The site on this DUF1488 domain-containing protein posed a mixed chemical problem: a binder had to cover aliphatic and aromatic side chains on the target's strands while also accommodating a loop that carries both acidic and basic residues. The binder was a 118-residue nanobody, numbered here sequentially rather than by an antibody scheme. All structures and binding outcomes were computed, and none was measured.

Target sequence: MNQPTINLTAPILFADSTVLFSAYGFGWGYCAFALPSEVVCKELGAANPTPRQLLLAFELGKRRLLHAVEAKAAPDTGERVTLSAADL

Starting nanobody: QVQLVESGGGLVQAGGSLRLSCAASGFTFPLYESAWFRRAPGKEREFVAAINWIDGSTFYTDSVKGRFTISRDHAKNTVSLQMNSLRPEDTAVYYCATTEPLDPSWYWGQGTRVTVSA

A model of the two together, with the target as the first chain:
Amino acid sequence: MNQPTINLTAPILFADSTVLFSAYGFGWGYCAFALPSEVVCKELGAANPTPRQLLLAFELGKRRLLHAVEAKAAPDTGERVTLSAADL
Amino acid sequence: QVQLVESGGGLVQAGGSLRLSCAASGFTFPLYESAWFRRAPGKEREFVAAINWIDGSTFYTDSVKGRFTISRDHAKNTVSLQMNSLRPEDTAVYYCATTEPLDPSWYWGQGTRVTVSA
């Protein structure tokens, strides 16, 4: 079992509209992400775009987020990747 | 105006050490992420190390882990890269990059040159 383990950094809420976080892993790399609040509500189950709901949905949705991160990341490029509903 | 200024580059023998600094000014809000990237002659830019200003977490590309240490100084809005046990393959222009919560785009410095001689 030698698949790289990917970790997510603690998220923050930017301008009440976007959840920012990064992903990193030994052997995988580092990539920054943006997750719009409307995607969190639509795909991860946040009841509304309040900070409490967005951050809770982020935490509960980590498995889906890790899958999306693996599929869309541009590791080590220095770009922040925006996740869309289609990516989840 | 937002500005990132790198310093500390230079010529060093293999096995030596250098400390790079990146001073950030003009940002309206606290910084969120800072990172060092490098570009060796004839190669694409590659990630070296990152630090999150909020929780202090760090990450290093495999080839520098154990040799390089990234750190932050909140009072000076400065991120540093301590580079030990330098090798010729570490020769590159090193770029500082940072983000802030208002704008998730990376801001980039102009780079500082590091040359490691055999």

Each round altered the parent sequence, meaning the best design up to that point.

Round 1 made P104->N in CDR3, where the proline lay against target F14 and L20 and its backbone hydrogen-bonded to target R80. The variant was predicted to bind less tightly than the parent sequence. No reliable pose emerged; the ring may have supplied both nonpolar surface and loop rigidity.

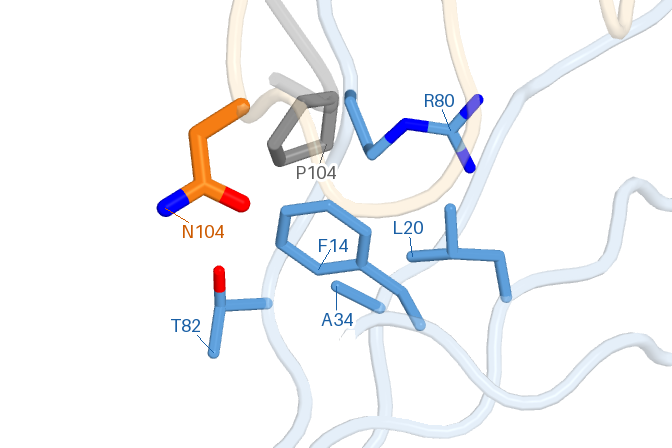
P104->N overlaid on the parent pose near target F14, L20 and R80, with the old side chain gray, the new one orange and target residues blue. Only one of the repeated predictions is pictured each time, with dashes for its possible hydrogen bonds; the discussion ignores those that don't recur across predictions.

Round 2 tried L102->S at a CDR3 leucine resting on target F14. The modelled interaction became neither stronger nor weaker, and leucine stayed. Serine only grazed F14, suggesting that this contact contributed little.

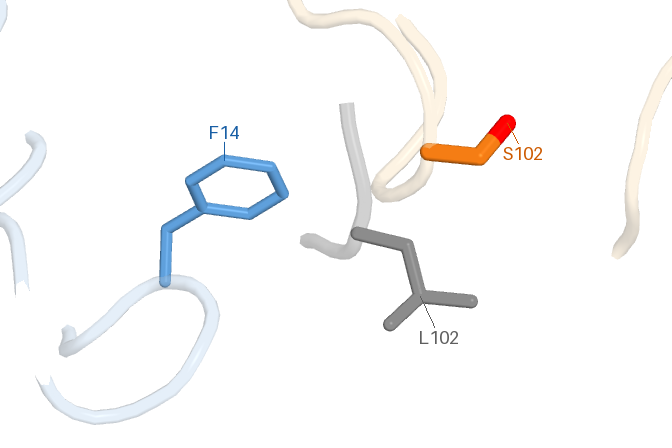
L102->S beside target F14.

Round 3 made Y32->L in CDR1, where tyrosine contacted target I12 and L20 and hydrogen-bonded to the L20 backbone. The model expected binding to hold, and the parent sequence stood. Leucine merely brushed target I12, F14 and L20, and contacts with target Y30, D76 and G78 were lost elsewhere, so the contacts did not explain the tolerance.

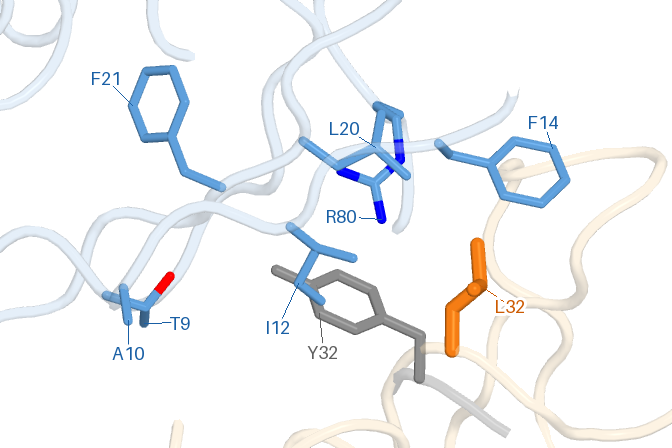
Y32->L among target I12, F14, L20 and F21.

Round 4 combined I54->M in CDR2 with T99->L in CDR3; the old residues scarcely reached target I12 and R80, respectively. Predicted affinity increased greatly, and the variant became the parent sequence. In a shifted pose, methionine covered target I12 and F14, and leucine lay against R80. Binder Y32 left I12 and moved its hydrogen bond to the target F21 backbone, while binder E33 lost its salt bridge to R80. Better nonpolar packing probably outweighed the losses, though neither change was tested alone.

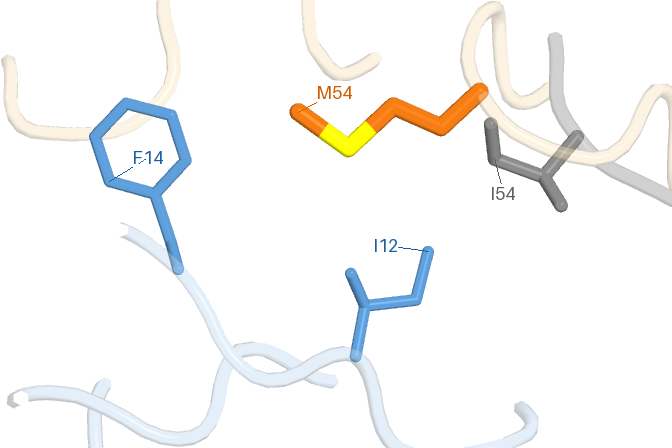
I54->M beside target I12 and F14.

Round 5 paired F59->Y with P104->E. The CDR2 phenylalanine had touched target T9, Y24 and Y30, and the proline shared a backbone hydrogen bond with target R80. The pair made a far poorer predicted binder and was dropped. With no dependable pose, the cost of the added hydroxyl could not be separated from that of a charged, more flexible loop.

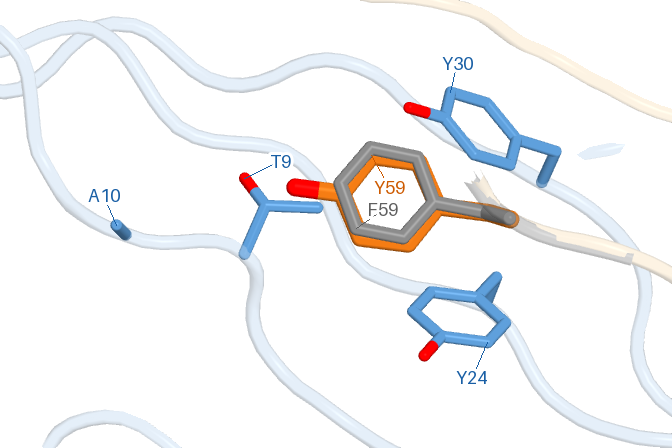
F59->Y overlaid on the parent pose near target T9, Y24 and Y30.

Round 6 applied P104->N to the current parent sequence, at the backbone contact with target R80. The variant was expected to bind much less tightly and was set aside. It could not be placed with confidence, which fitted a role for proline in shaping CDR3.

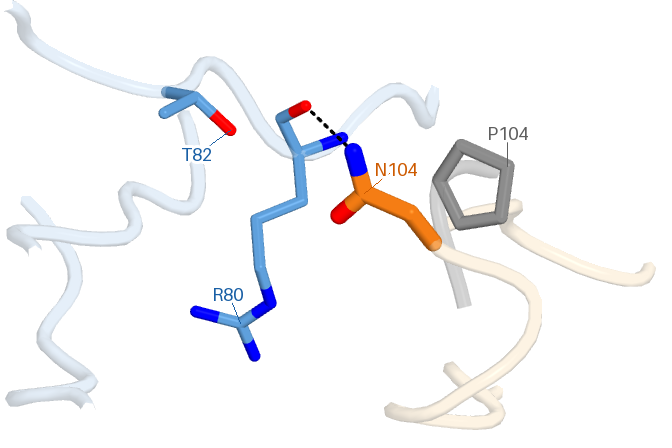
P104->N near target R80 and T82.

Round 7 made E100->P, D103->W and W106->F in CDR3. Glutamate had skimmed target R80, the aspartate backbone had bonded to it, and tryptophan had contacted target Y30 and G78, with a backbone bond to the latter. The computed interaction grew stronger, and all three were carried forward. Binder W103 and F106 preserved those contacts, P100 added a backbone hydrogen bond to R80, and S105 traded its hydrogen bond to target E79 for packing. A stiffer loop, or less negative charge near E79, may have helped, but no single change could be credited.

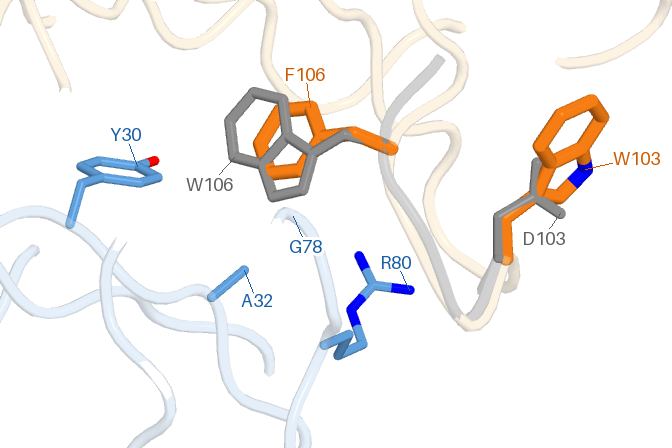
W106->F and D103->W with target Y30, A32, G78 and R80.

Round 8 tried P30->S at a CDR1 residue with no persistent target contact. The model expected binding to fall sharply, so proline stayed. Serine made no steady contact either, but binder M54 lost target F14 and binder P101 lost its bond to target R80, while binder L102 gained target T18. The proline probably acted indirectly, by positioning the neighbouring loops.

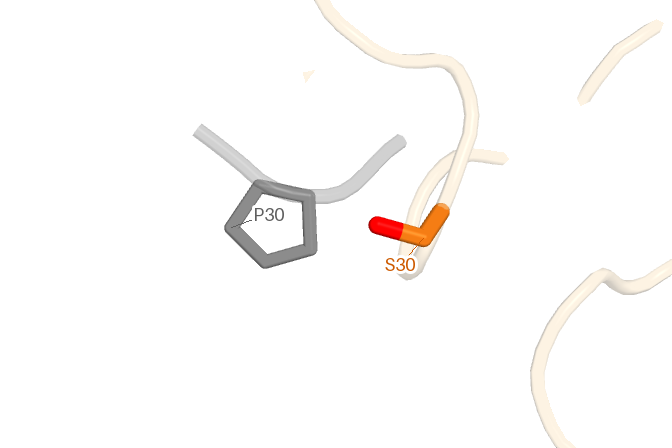
P30->S with the old binder overlaid on the new pose and no target residue close enough to draw.

Round 9 placed P104->N in the revised CDR3, where proline still bonded to the target R80 backbone. Predicted affinity decreased, and the change was discarded. Asparagine kept that bond, pointing to proline's conformational restraint as the likely missing ingredient.

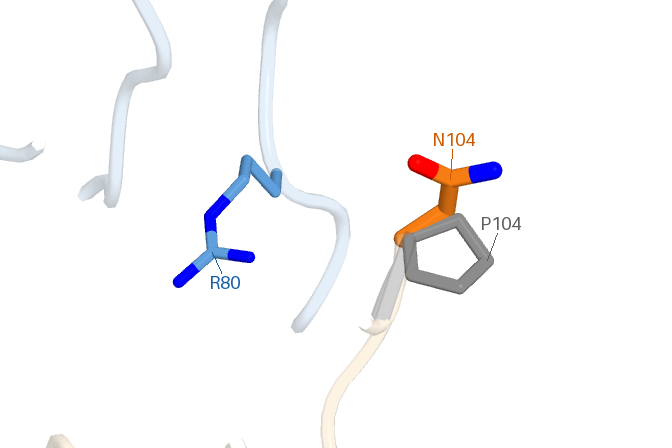
P104->N beside target R80.

Round 10 made S105->K at a CDR3 serine lying against target E79. The result was an equivalent predicted binder and was not adopted. Lysine also rested on E79 but formed no salt bridge, perhaps explaining why the opposite charge brought no gain.

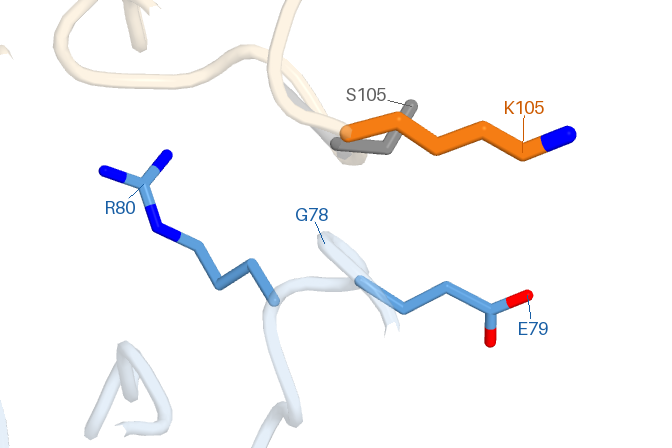
S105->K near target G78, E79 and R80.

Round 11 combined Y32->F with P101->Y. Tyrosine had contacted target L20, while the CDR3 proline touched target F14 and bonded through its backbone to target R80. The variant was predicted to bind less tightly and was dropped. Binder F32 reached target I12 and L20, and binder Y101 covered F14 and L20, but the R80 bond disappeared, as did binder M54's contact with F14. The new rings may have competed for an already occupied patch.

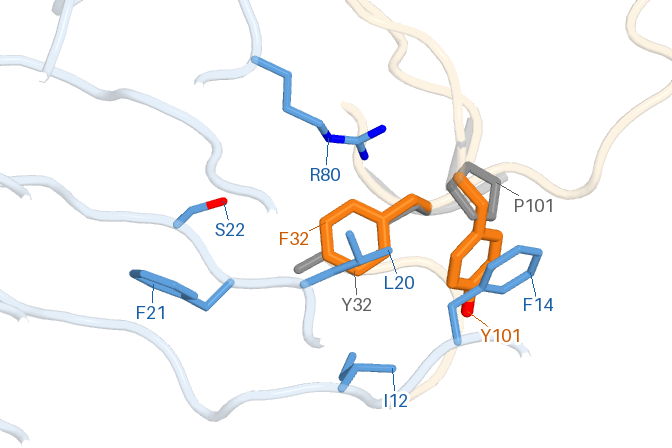
Y32->F and P101->Y among target I12, F14, L20 and R80.

Round 12 tested P101->Y alone, at the same contacts with target F14 and R80. The modelled interaction was about as strong as before, and the parent sequence stood. Tyrosine again covered target F14 and L20 at the expense of the R80 bond and binder M54's hold on F14, apparently an even trade. This implicated Y32->F in the preceding loss, at least alongside Y101.

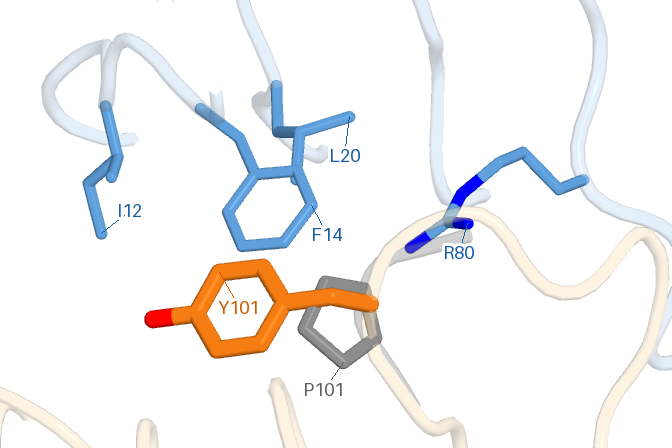
P101->Y with target I12, F14, L20 and R80.

Round 13 made E33->S in CDR1, where glutamate hydrogen-bonded to target S22 and Y30. The model expected binding to rise, and the variant became the parent sequence. Serine kept the Y30 bond, while binder Y32 settled against target F21 and bonded to both the backbone and side chain of S22. The smaller residue probably made room for its neighbour along the strand.

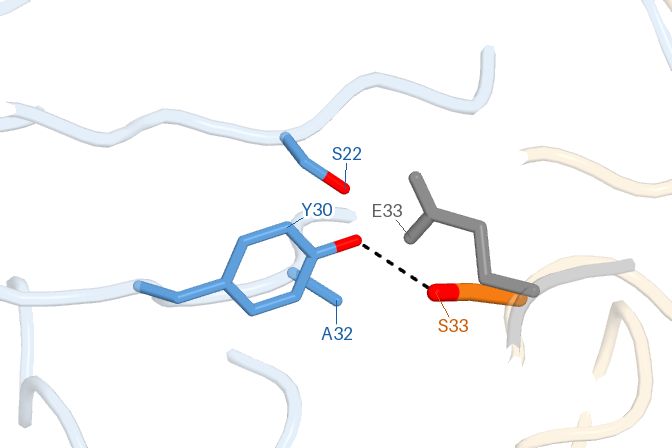
E33->S near target S22, Y30 and A32.

Round 14 paired P104->H with S105->L, at the backbone bond to target R80 and the contact with target E79, respectively. Computed affinity decreased steeply, and neither was kept. No trustworthy pose was found. The loss matched the other replacements of P104, although leucine could have contributed.

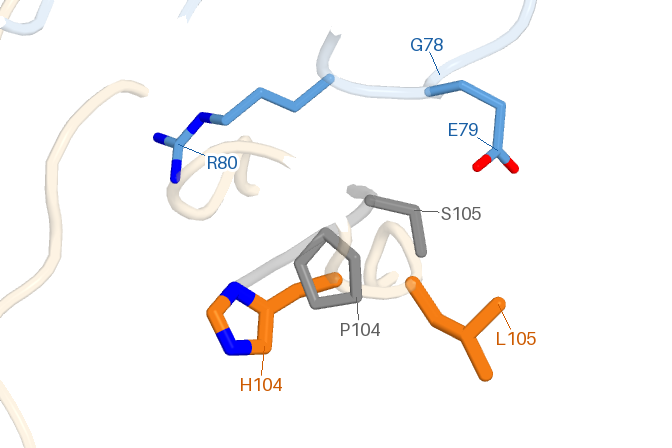
P104->H and S105->L overlaid on the parent pose near target G78, E79 and R80.

Round 15 made Y32->K, F59->V and W103->Y. Tyrosine had engaged target L20, F21 and S22, phenylalanine had touched target T9 and Y24, and the tryptophan backbone had bonded to target R80. Together they made a much poorer predicted binder, which was discarded. Its placement was uncertain; removing two aromatic rings from the target's strands was a plausible but unisolated cause.

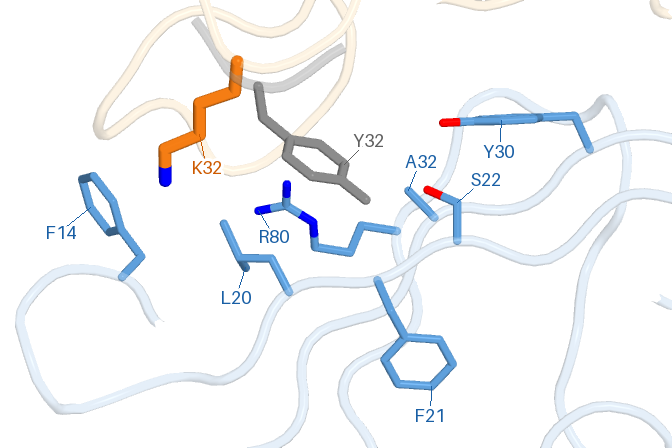
Y32->K overlaid on the parent pose near target L20, F21 and S22.

Round 16 returned to P101->Y, now alongside binder S33, with proline still touching target F14 and bonding to target R80. The variant was expected to bind less tightly, so proline remained. Tyrosine again took target F14 and L20, lost the R80 bond and displaced binder M54 from F14. Binder Y32 and L102 gained target I12 and T18, respectively. These contacts did not explain why a previously neutral trade now carried a cost.

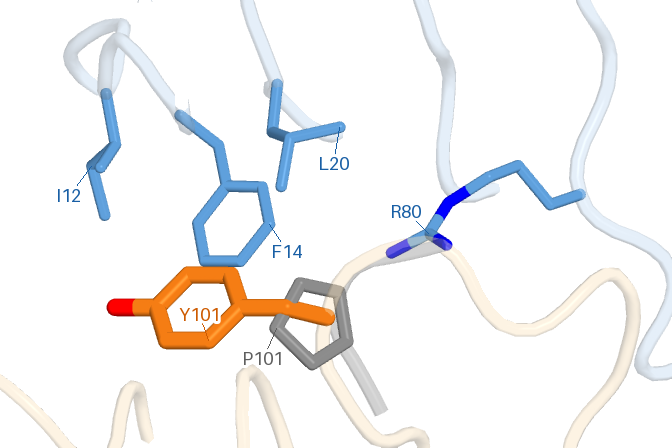
P101->Y among target I12, F14, L20 and R80.

Round 17 combined P101->F, L102->S and W103->P. The first two positions had rested on target F14, and the first and third had made backbone bonds to target R80. The predicted interaction became far weaker, and the parent sequence stood. There was no credible pose. Moving a proline within CDR3 may have distorted the backbone around R80, though the individual effects were unresolved.

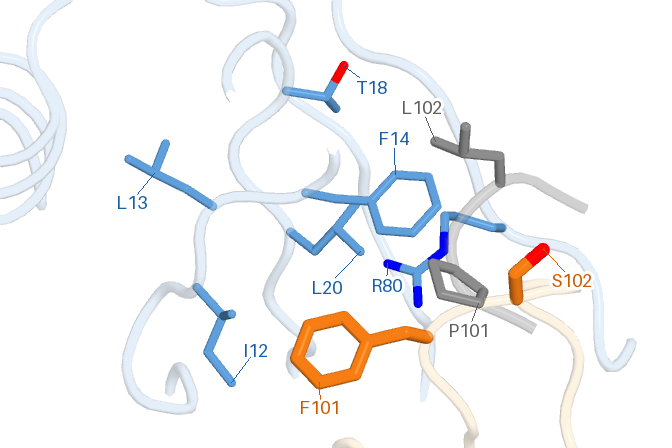
P101->F and L102->S near target F14, T18, L20 and R80.

Round 18 paired D55->G with F106->M. The CDR2 aspartate had only brushed target I12, whereas phenylalanine lay against target Y30 and G78 and shared a backbone bond with G78. The model expected binding to fall greatly, and the pair was rejected. No pose was secure enough to interpret; a looser CDR2, the lost aromatic ring, or both could have been responsible.

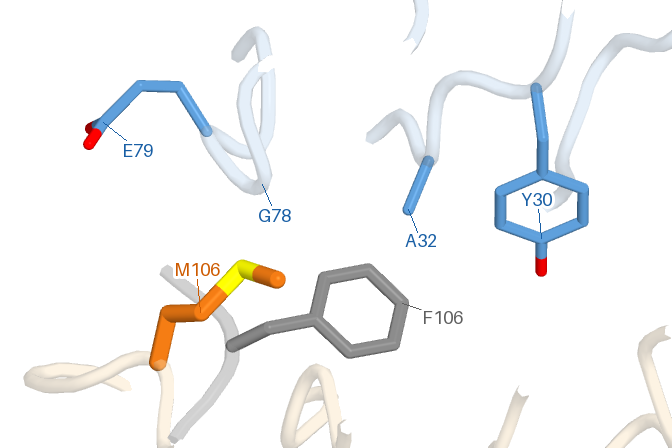
F106->M overlaid on the parent pose near target Y30, A32, G78 and E79.

The best design came from round 13 and carried E33->S, I54->M, T99->L, E100->P, D103->W and W106->F. It was predicted to bind far better than the starting nanobody, with a confidently modelled interface.

Final sequence: QVQLVESGGGLVQAGGSLRLSCAASGFTFPLYSSAWFRRAPGKEREFVAAINWMDGSTFYTDSVKGRFTISRDHAKNTVSLQMNSLRPEDTAVYYCATLPPLWPSFYWGQGTRVTVSA

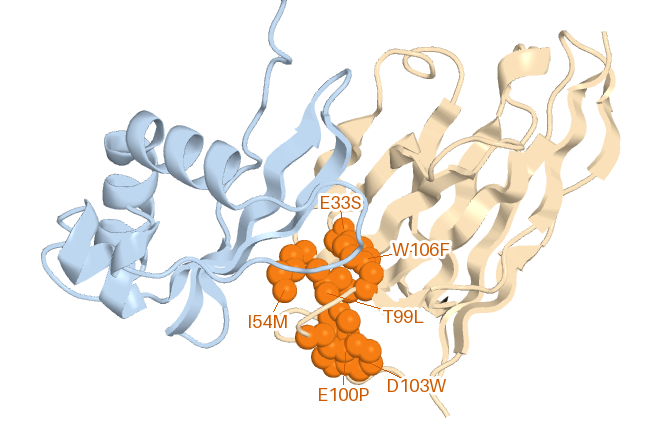
The final complex, with the target pale blue, the binder pale orange and side chains that differ from the start as orange spheres.

Overall, the predictions favored nonpolar cover for target I12 and F14 and packing against target R80, supplied by binder M54 and L99, which were introduced together. Along target L20 to S22 they favored a tyrosine at binder position 32, able both to pack and to hydrogen-bond, beside a small polar residue at 33. Aromatic binder residues F47, F59 and F106 covered the surface around target Y24 and Y30, although their separate contributions were untested.

At the target's charged loop, the predictions favored backbone hydrogen bonds to G78 and R80 from a proline-rich CDR3, with prolines at binder positions 100, 101 and 104; the best design had no salt bridge there. Binder position 102 tolerated serine and 105 tolerated lysine, without gain. The changes to avoid, on these predictions, were replacing binder P104, giving up binder P30 because it looked uninvolved, and putting a large aromatic at 101 where binder M54 already covered target F14.